Q: One lysine on a helix of the target touches four residues of this antibody's light chain. The target is a GIY-YIG domain-containing protein from Katanobacteria, possibly just one domain of it.

Target sequence: MYHVYLLKDDSSKLYLGYSRNLKLAMDQHLHGKIAATRRMNNPFLYYYESYDDEHIAKEREKDLKSYGQSYSDLLKRIQLHIV

Starting antibody Fv: VH: EVQLQESGPSLVKPSQTLSLTCSVTGDSITDGKQSWIRKFPGNKLEYMGYIRPSGQIYYHPSLKSRISITRDTSKNQHYLQLSSVTTEDTATYYCANHYDGYWGEGTLVTVSA VL: DIVLTQSPATLSVTPGDSVSLSCRASQSIFFVLHWYQQKSHESPRLLIKYADELLSGIPSRFSGSGSGTDFTLSINSVETEDFGMYFCQQLHRTPYTFGGGTKLEIK

The two are predicted to dock like this:
């Protein structure tokens, strides 16, 4: 399985990540082993998507990391689902 | 080999401040979050708070007005203070490494007149 | 706050029985759930991280499963040293919370 995920922190900062092992990635983030998220204030898993095809997952990651319409639409969908 | 040991008084009077020390050996307290947890009579566990390597602190909301967590990195110790205690604060107090599952032996603190 | 409800409160079993302990979360915690064992007069011992990751040195008769809101700790063929209290803990969102525990006792 191949995962595209978002972390959020208590200051509402977001991080978009990719991993083949989401539990290991979360453990590394929580222990401060990932420089990009080490300064986040209590990061937690906010959202993830899992794919059984790496090509599809990498294309999804690339599309979301452009921080364009797909990313904006995803954030809106997550917020509506939580409310 | 990581070892944590709680120390402090076993008996505290109501309205006083409970003060405990966690002494850590085998690892630096700046390498991960350091936590305080307590276990009440009846086996209920409560996560009280932590201090991060950066010095940033979290307190359980129900304790926020009475709790203080501090540290001395030169002694590799961190500390718990709980003010205005009542008999409901009677519990076994543990210090722990937040994510790696190393806990101290625990120290029973009884709050009694 | 995320409430963790453990059931049953007590399990009475004979050594050799296989058992399952339940932990249910009041909202999704994804997989960010740990399992602890606490024997009389001892500190809690971490058995399982992230729902299903068995820690080194923990016997293979222990296993974990579940995600979202429903989690299970399984012990295949209980041994006499397994009797004691079992707690689940969520580390998804503060305040971090524990379940009320399941006491595993000899029948």
């Amino acid at each position: 399985m191949y995962h595209v995920y978002l972390l959020k922190d208590d200051s509402s900062k977001l991080y978009l990540g990719y991993s083949r092992n989401l539990k290991l990635a979360m453990d590394q983030h929580l222990h401060g082993k990932i420089a990009a998220t080490r300064r986040m204030n209590n990061p937690f898993l906010y959202y993830y998507e899992s794919y059984d095809d790496e090509h599809i997952a990498k294309e999804r990651e690339k599309d979301l990391k452009s921080y364009g319409q797909s990313y904006s639409d995803l954030l809106k969908r997550i917020q509506l689902h939580i409310v | 080999e990581v070892q944590l040991q709680e120390s402090g008084p076993s008996l505290v009077k109501p309205s006083q401040t409970l003060s405990l020390t966690c002494s850590v050996t085998g690892d630096s307290i700046t390498d991960g979050k350091q936590s305080w947890i307590r276990k009440f009579p009846g086996n209920k566990l409560e996560y009280m708070g932590y201090i991060r390597p950066s010095g940033q602190i979290y307190y359980h909301p129900s304790l926020k007005s009475r709790i203080s967590i501090t540290r001395d990195t030169s002694k590799n110790q961190h500390y718990l203070q709980l003010s205005s205690v009542t008999t409901e604060d009677t519990a076994t107090y543990y210090c722990a490494n937040h994510y790696d599952g190393y806990w101290g032996e625990g120290t029973l603190v009884t709050v009694s007149a | 706050d995320i409430v963790l409800t453990q059931s049953p409160a007590t399990l009475s079993v004979t050594p050799g029985d296989s058992v399952s302990l339940s932990c249910r979360a009041s909202q999704s915690i994804f997989f960010v759930l740990h399992w602890y064992q606490q024997k009389s007069h001892e500190s809690p011992r971490l058995l399982i991280k992230y729902a299903d990751e068995l820690l080194s040195g923990i016997p293979s008769r222990f296993s974990g499963s579940g995600s979202g809101t429903d989690f299970t700790l399984s012990i295949n063929s209980v041994e006499t040293e397994d009797f004691g209290m079992y707690f689940c803990q969520q580390l998804h969102r503060t305040p971090y919370t524990f379940g009320g525990g399941t006491k595993l006792e000899i029948k």

How does the light chain meet that lysine?

A: Light Phe31, Tyr50, Asp52 and Glu53 surround it, target Lys23, while other light residues reach the strand from target Phe44 to Tyr48. Numbering is sequential along each chain. All structures and outcomes here are computed predictions, unverified by measurement.

Q: Will the target be bound less tightly after light p.Phe31Val, p.Tyr50Trp, p.His92Tyr and p.Arg93Ala?

A: Yes, far less tightly, by prediction. In the starting design, light Phe31 lies against target Leu22, Lys23, Met26 and Leu45, light Tyr50 hydrogen-bonds to target Lys23 and Asp27, and light His92 and Arg93 lean on target Phe44. The variant cannot be placed reliably, so no single mutation can be blamed.

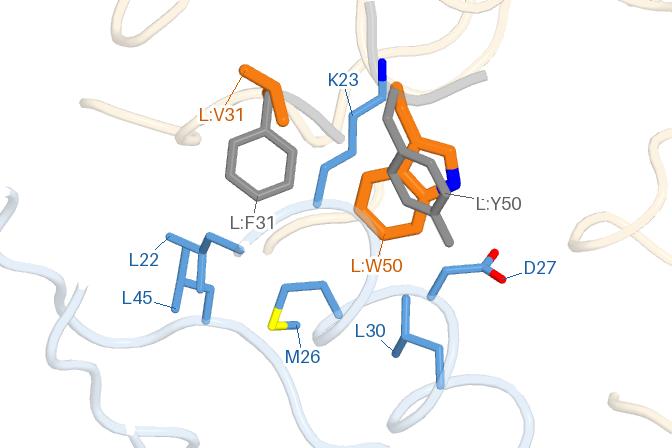
Light p.Tyr50Trp and p.Phe31Val near target Lys23, Met26 and Asp27, with old side chains gray, new ones orange and target residues blue. Throughout, dashed lines are the polar contacts of just the one model drawn; the text goes by what most predictions agree on, which may be fewer bonds.

Q: Might the light p.Phe30Gln variant be expected to bind more poorly?

A: Yes, poorer binding is expected. This CDR-L1 ring rests on target Leu45, Tyr46 and Tyr48. Glutamine loses Tyr46 and probably covers the greasy strand less well.

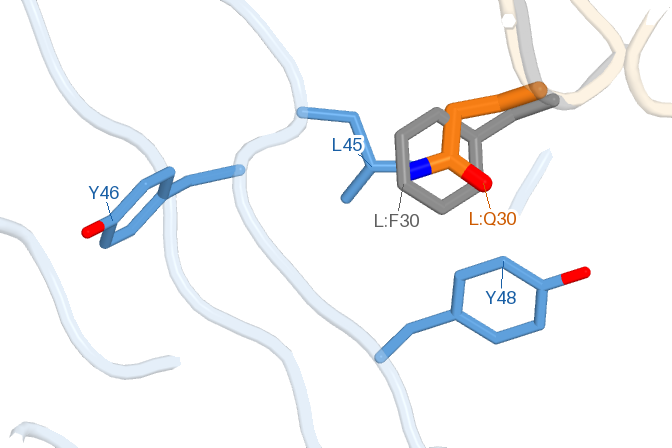
Light p.Phe30Gln beside target Leu45, Tyr46 and Tyr48.

Q: In which direction do heavy p.Arg52Leu and light p.Phe31Asp, p.Thr94Lys and p.Tyr96His push binding?

A: Steeply downward, in the prediction. Heavy Arg52 only grazes the target, light Thr94 touches target Asn42, and light Tyr96 has no lasting partner. Aspartate at light 31 would put a charge against leucines and methionine, a plausible cost, but the variant's pose is too uncertain to tell.

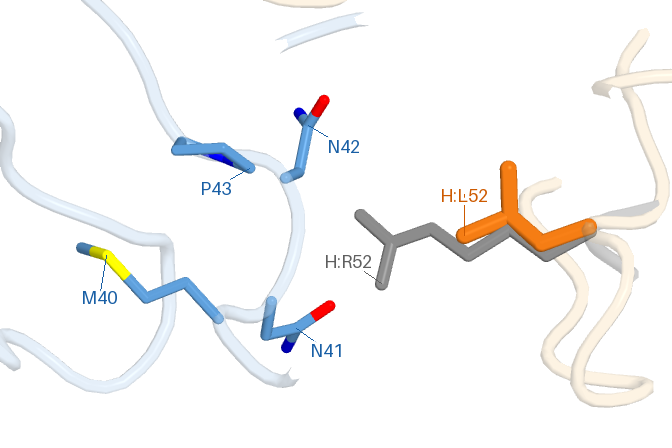
Heavy p.Arg52Leu, laid onto the earlier design's pose, near target Met40 and Pro43.

Q: Will the next step, light p.Arg93Glu, loosen the hold on the target?

A: Yes, the predicted hold is much looser. This CDR-L3 arginine lies against target Phe44, which glutamate hardly reaches. An aromatic ring generally suits a long cationic neighbor better than a carboxylate, which may explain the loss.

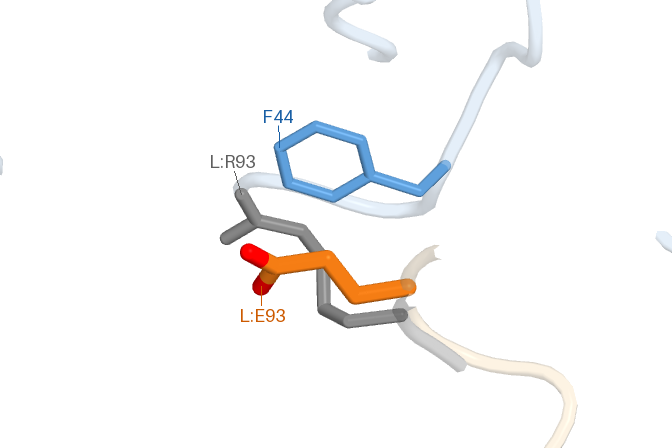
Light p.Arg93Glu beside target Phe44.

Q: Might light p.Val32Phe be expected to weaken binding?

A: No; it should bind better, and it becomes the running best. The CDR-L1 valine has no consistent contact, whereas phenylalanine reaches target Met26, Leu30 and Leu45, apparently filling a hydrophobic gap between helix and strand. Light His92 also trades its contact with target Phe44 for a hydrogen bond to the backbone of target Leu45.

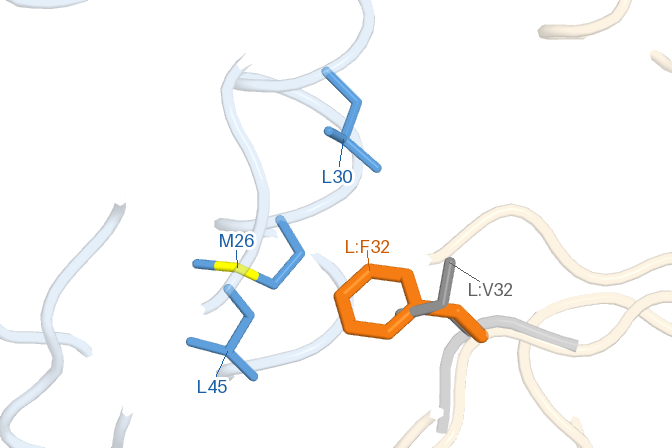
Light p.Val32Phe among target Met26, Leu30 and Leu45.

Q: With light Phe32 in place, which way do heavy p.Tyr50Lys, p.Tyr58Arg and p.Tyr99Arg plus light p.Arg93Gly push binding?

A: Far downward, as modelled. Heavy Tyr50 and Tyr58 contact target Asn42, heavy Tyr99 meets target His31, and light Arg93 meets target Phe44. The replacements give up nearly all of that. Three new positive charges may also sit poorly near a target loop rich in lysine and arginine.

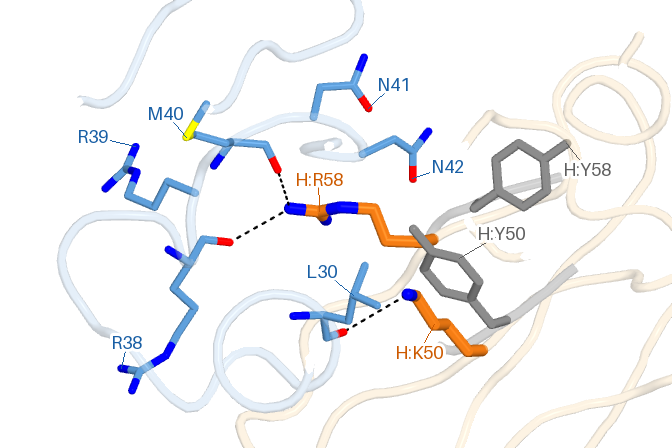
Heavy p.Tyr58Arg and p.Tyr50Lys by the target loop from Arg38 to Asn42.

Q: Will the target be bound less tightly after heavy p.Gln56Lys and light p.Phe30Asn, p.Phe32Trp and p.Tyr50His?

A: Yes, much less tightly, the prediction says, and no dependable pose emerges. The step alters three light-chain rings that cover the target's helix and strand, along with heavy Gln56, which bonds to the backbone of target Met40. Tryptophan might be too bulky at light 32, but that is not isolated.

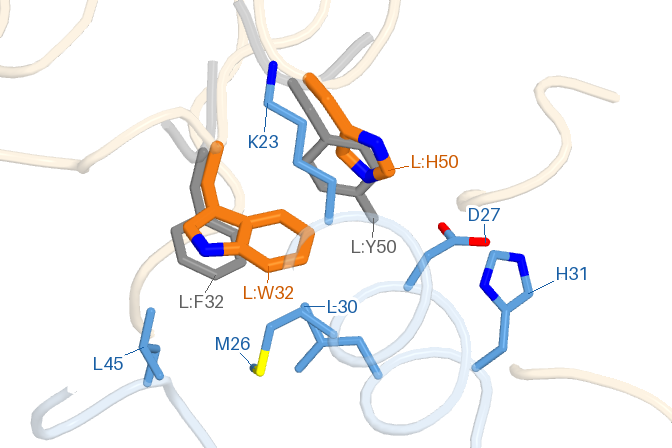
Light p.Phe32Trp and p.Tyr50His near target Lys23, Met26, Asp27 and Leu30.

Q: Might a variant with heavy p.Lys33Met and light p.Phe30Thr, p.Tyr50Leu and p.Arg93Lys bind more poorly?

A: Yes, far poorer binding is expected. Leucine at light 50 keeps target Lys23 but has no hydroxyl for target Asp27, which also loses its salt bridge to light Lys49. Threonine at light 30 lets go of target Leu45. Heavy Met33 gains target Leu30 and light Lys93 retains target Phe44, evidently without making up the difference.

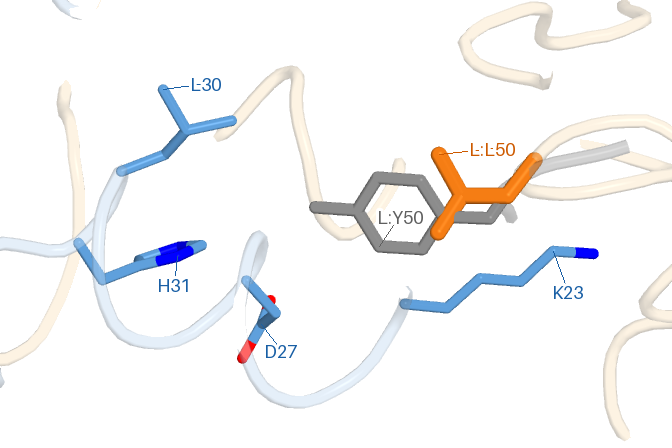
Light p.Tyr50Leu beside target Lys23 and Asp27.

Q: In which direction does light p.Phe30Arg push binding?

A: Downward, by prediction. Arginine stays against target Tyr48 and hydrogen-bonds to the backbone of target Tyr46, but target Leu45 loses both the ring and its bond to light His92. Those losses seem to outweigh the gains, which include a few heavy-chain contacts.

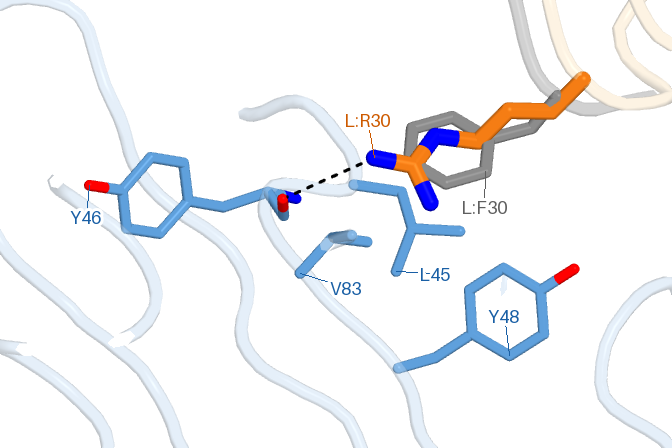
Light p.Phe30Arg beside target Leu45, Tyr46 and Tyr48.

Q: Will the grip be weaker after heavy p.Ser54Trp and light p.Lys49Tyr, p.Leu91Met and p.His92Leu?

A: Yes, it is predicted to be weaker. Heavy Trp54 spreads from target Arg38 onto His31 and Gly32, but its neighbor, heavy Arg52, loses two backbone bonds. Light Tyr49 forfeits the salt bridge to target Asp27, light Leu92 touches target Leu45 without bonding to it, and light Met91 finds no partner. Extra bulk does not appear to repay lost polar pairings.

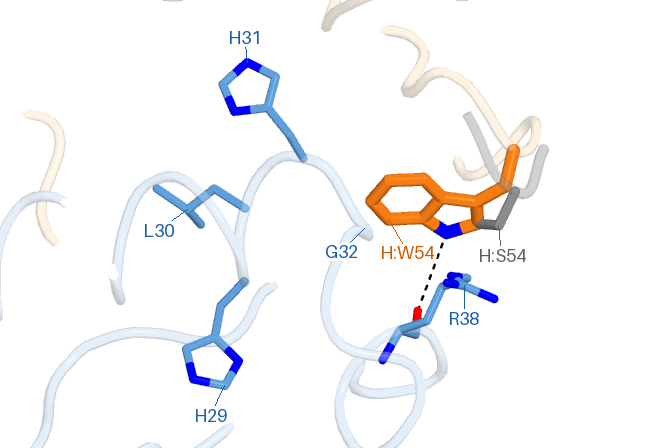
Heavy p.Ser54Trp near target His31, Gly32 and Arg38.

Q: Might heavy p.Tyr50His, p.Arg52Lys, p.Tyr58Phe and p.Tyr99Trp be expected to impair binding?

A: No; binding should be similar, so the running best stands. Heavy His50 preserves the hydrogen bond to target Asn42. Heavy Lys52 keeps the backbone bond to target Met40 but drops those to His29 and Arg38. The new rings at heavy 58 and 99 make only faint contact, while heavy Asp100 gains a bond to target His31, perhaps compensating.

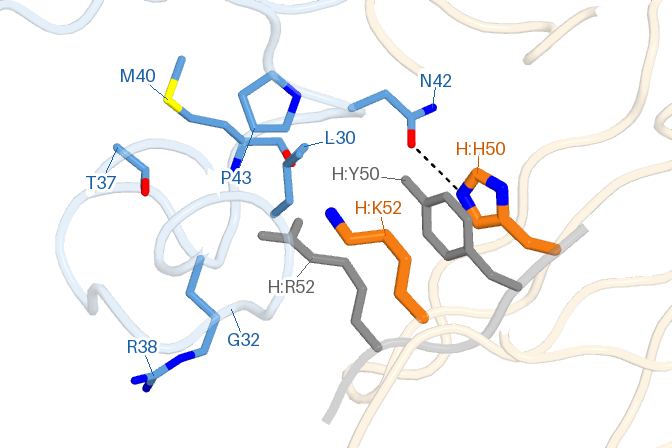
Heavy p.Arg52Lys and p.Tyr50His near target Arg38, Met40 and Asn42.

Q: Where does heavy p.Lys33Arg push binding?

A: Nowhere; predicted binding stays about level, and lysine is kept. Either side chain at this CDR-H1 position just brushes target Leu30 and His31. The salt bridge from light Lys49 to target Asp27 disappears, which suggests it is not essential by itself.

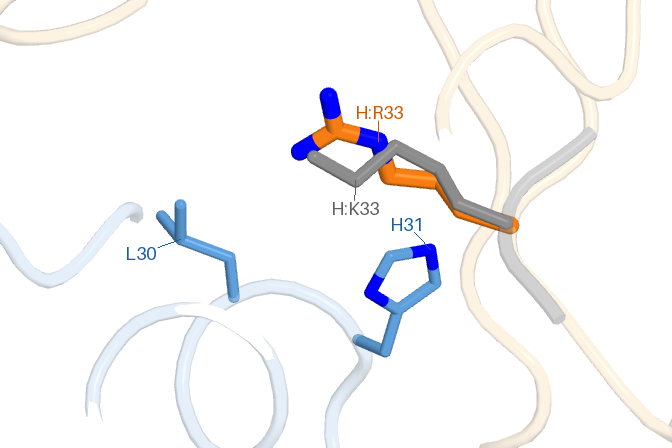
Heavy p.Lys33Arg near target Leu30 and His31.

Q: Will the target be bound less tightly after light p.Asp52Leu?

A: Yes, far less tightly in the model. This CDR-L2 aspartate forms a salt bridge with target Lys23, which uncharged leucine scarcely touches. Light Phe31 also slips off target Met26, and light Lys49 parts from target Asp27, so the charge pair may steady this whole side of the interface.

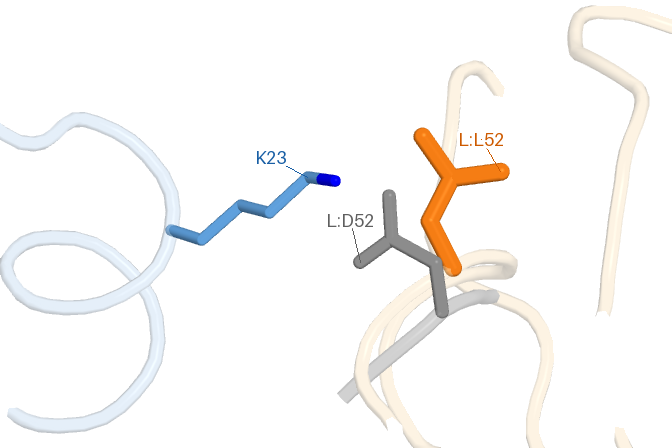
Light p.Asp52Leu beside target Lys23.

Q: Might the variant with heavy p.Gly32Ser and p.Gln56Ile and light p.Phe30Arg and p.Glu53Ile bind more poorly?

A: No; it should bind better, and all four mutations enter the running best. Heavy Ile56 exchanges a backbone bond to target Met40 for packing against target Arg39 and Asn41. Light Arg30 now bonds to the backbones of both target Leu45 and Tyr46. Light Ile53 lies along target Lys23, as glutamate does, and heavy Ser32 skims target His31 and Lys33. Since the arginine alone is unfavorable, the gain presumably needs some of its companions, though none can be singled out.

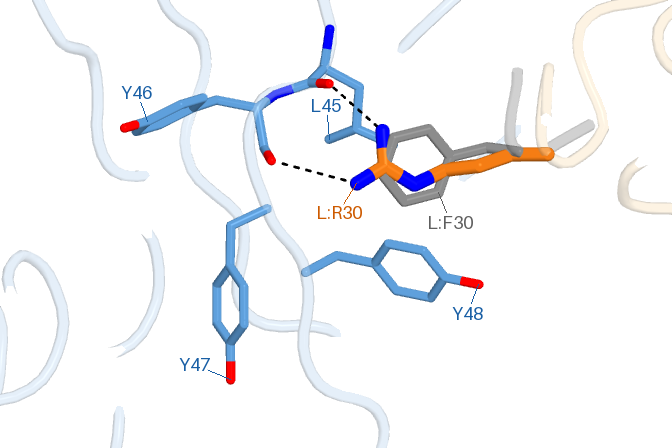
Light p.Phe30Arg along the target strand from Leu45 to Tyr48.

Q: From that design, in which direction do heavy p.Asp31Gly, p.Arg52Ile, p.Ser54Gly and p.Ile57Thr push binding?

A: Downward, as computed. In CDR-H2, heavy Arg52 bonds to the backbones of target His29, Leu30 and Arg38, and heavy Ser54 to that of Arg38. Isoleucine and glycine side chains cannot supply those bonds, the likeliest cost. Heavy Gly31 keeps the main-chain bond to target Lys33, and heavy 57 remains marginal.

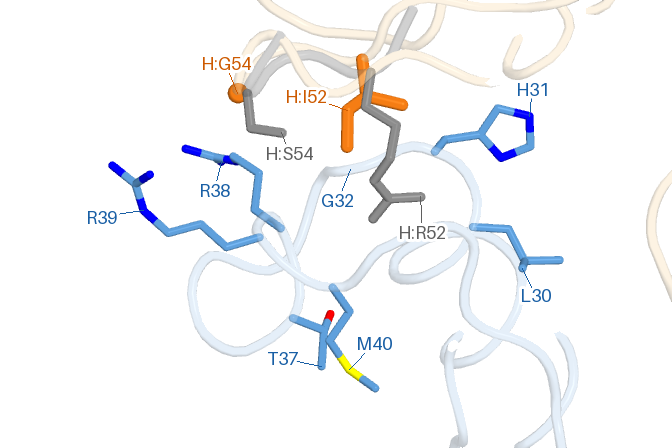
Heavy p.Arg52Ile and p.Ser54Gly near target Leu30 and Arg38.

Q: Will binding be looser after heavy p.Asp31Thr and p.Pro53Ala and light p.Lys49Asn and p.Ile53Thr?

A: Yes, much looser, by prediction. Heavy 31 loses its bond to target Lys33, heavy 53 leaves target Gly32, light 49 no longer pairs with target Asp27, and light 53 almost loses target Lys23. Modest losses on both chains probably add up.

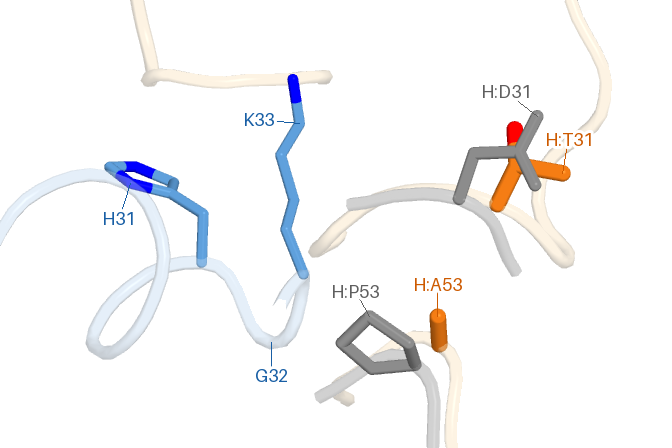
Heavy p.Pro53Ala and p.Asp31Thr near target Gly32 and Lys33.

Q: Might heavy p.Asp31Pro and p.Ser54Gly with light p.Phe31Leu and p.Leu91Asp be expected to bind more poorly?

A: Yes, much poorer binding is expected. Light Leu31 keeps target Leu22 and Lys23 but falls short of Met26 and Leu45. Heavy Gly54 gives up the bond to target Arg38, and light Asp91 brings a charge near greasy target Leu30. Any of these could contribute. Heavy Pro31 preserves the main-chain bond to target Lys33.

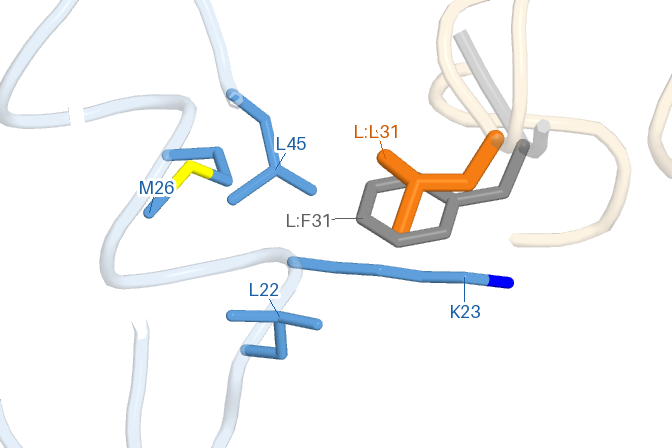
Light p.Phe31Leu among target Leu22, Lys23, Met26 and Leu45.

Q: In which direction does heavy p.Asp31Ser push binding?

A: Nowhere appreciable in the prediction, so aspartate stays. The bond to target Lys33 comes from the binder's main chain, which serine provides equally well.

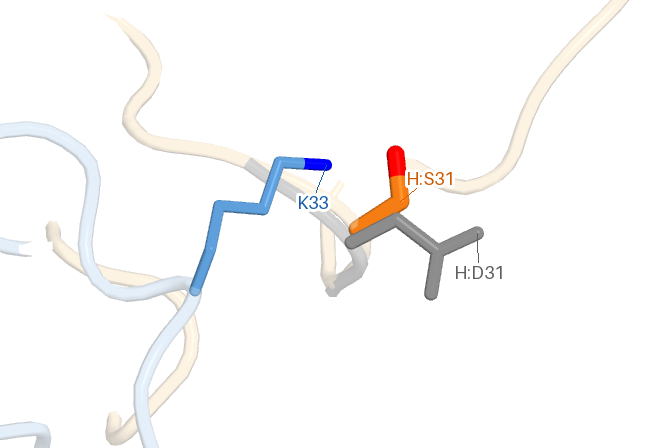
Heavy p.Asp31Ser beside target Lys33.

Q: Which design is best overall?

A: The one carrying heavy p.Gly32Ser and p.Gln56Ile with light p.Phe30Arg, p.Val32Phe and p.Glu53Ile. It is predicted to bind far better than the starting design, with a confidently modelled interface.

Final sequence: VH: EVQLQESGPSLVKPSQTLSLTCSVTGDSITDSKQSWIRKFPGNKLEYMGYIRPSGIIYYHPSLKSRISITRDTSKNQHYLQLSSVTTEDTATYYCANHYDGYWGEGTLVTVSA VL: DIVLTQSPATLSVTPGDSVSLSCRASQSIRFFLHWYQQKSHESPRLLIKYADILLSGIPSRFSGSGSGTDFTLSINSVETEDFGMYFCQQLHRTPYTFGGGTKLEIK

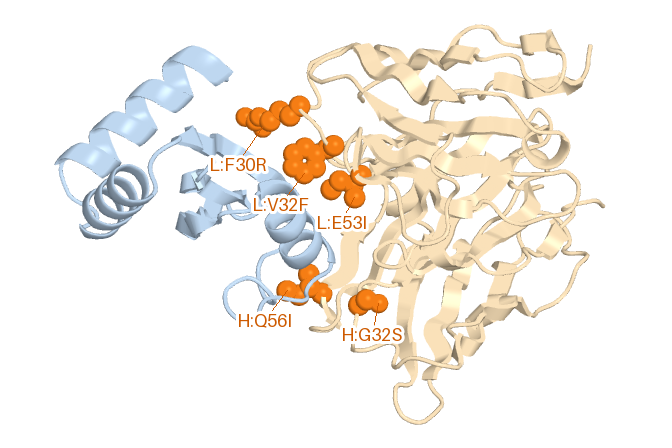
The whole final complex, with the target pale blue, the binder pale orange and side chains that differ from the start as orange spheres.

Q: What does this target want from a binder?

A: The predictions favor phenylalanines at light 31 and 32 over the hydrophobic patch of target Met26, Leu30 and Leu45. They favor aspartate at light 52 for target Lys23, tyrosine at light 50 for target Lys23 and Asp27, and a long positive side chain at light 93 against target Phe44. Single mutations support the choices at light 32, 52 and 93; the other two rest on combined steps. Arginine at light 30 can bond to the strand's backbone, but is favored only alongside its companion mutations.

On the heavy chain, the predictions favor hydrogen-bond donors at 52 and 54 for the target's backbone around Leu30 and Arg38, and a polar ring at 50 for target Asn42. Heavy 31 tolerates serine, and heavy 33 arginine. They argue against removing the charge at light 52, reversing it at light 93, putting glutamine at light 30, and, less certainly, shrinking the rings that cover the target's helix.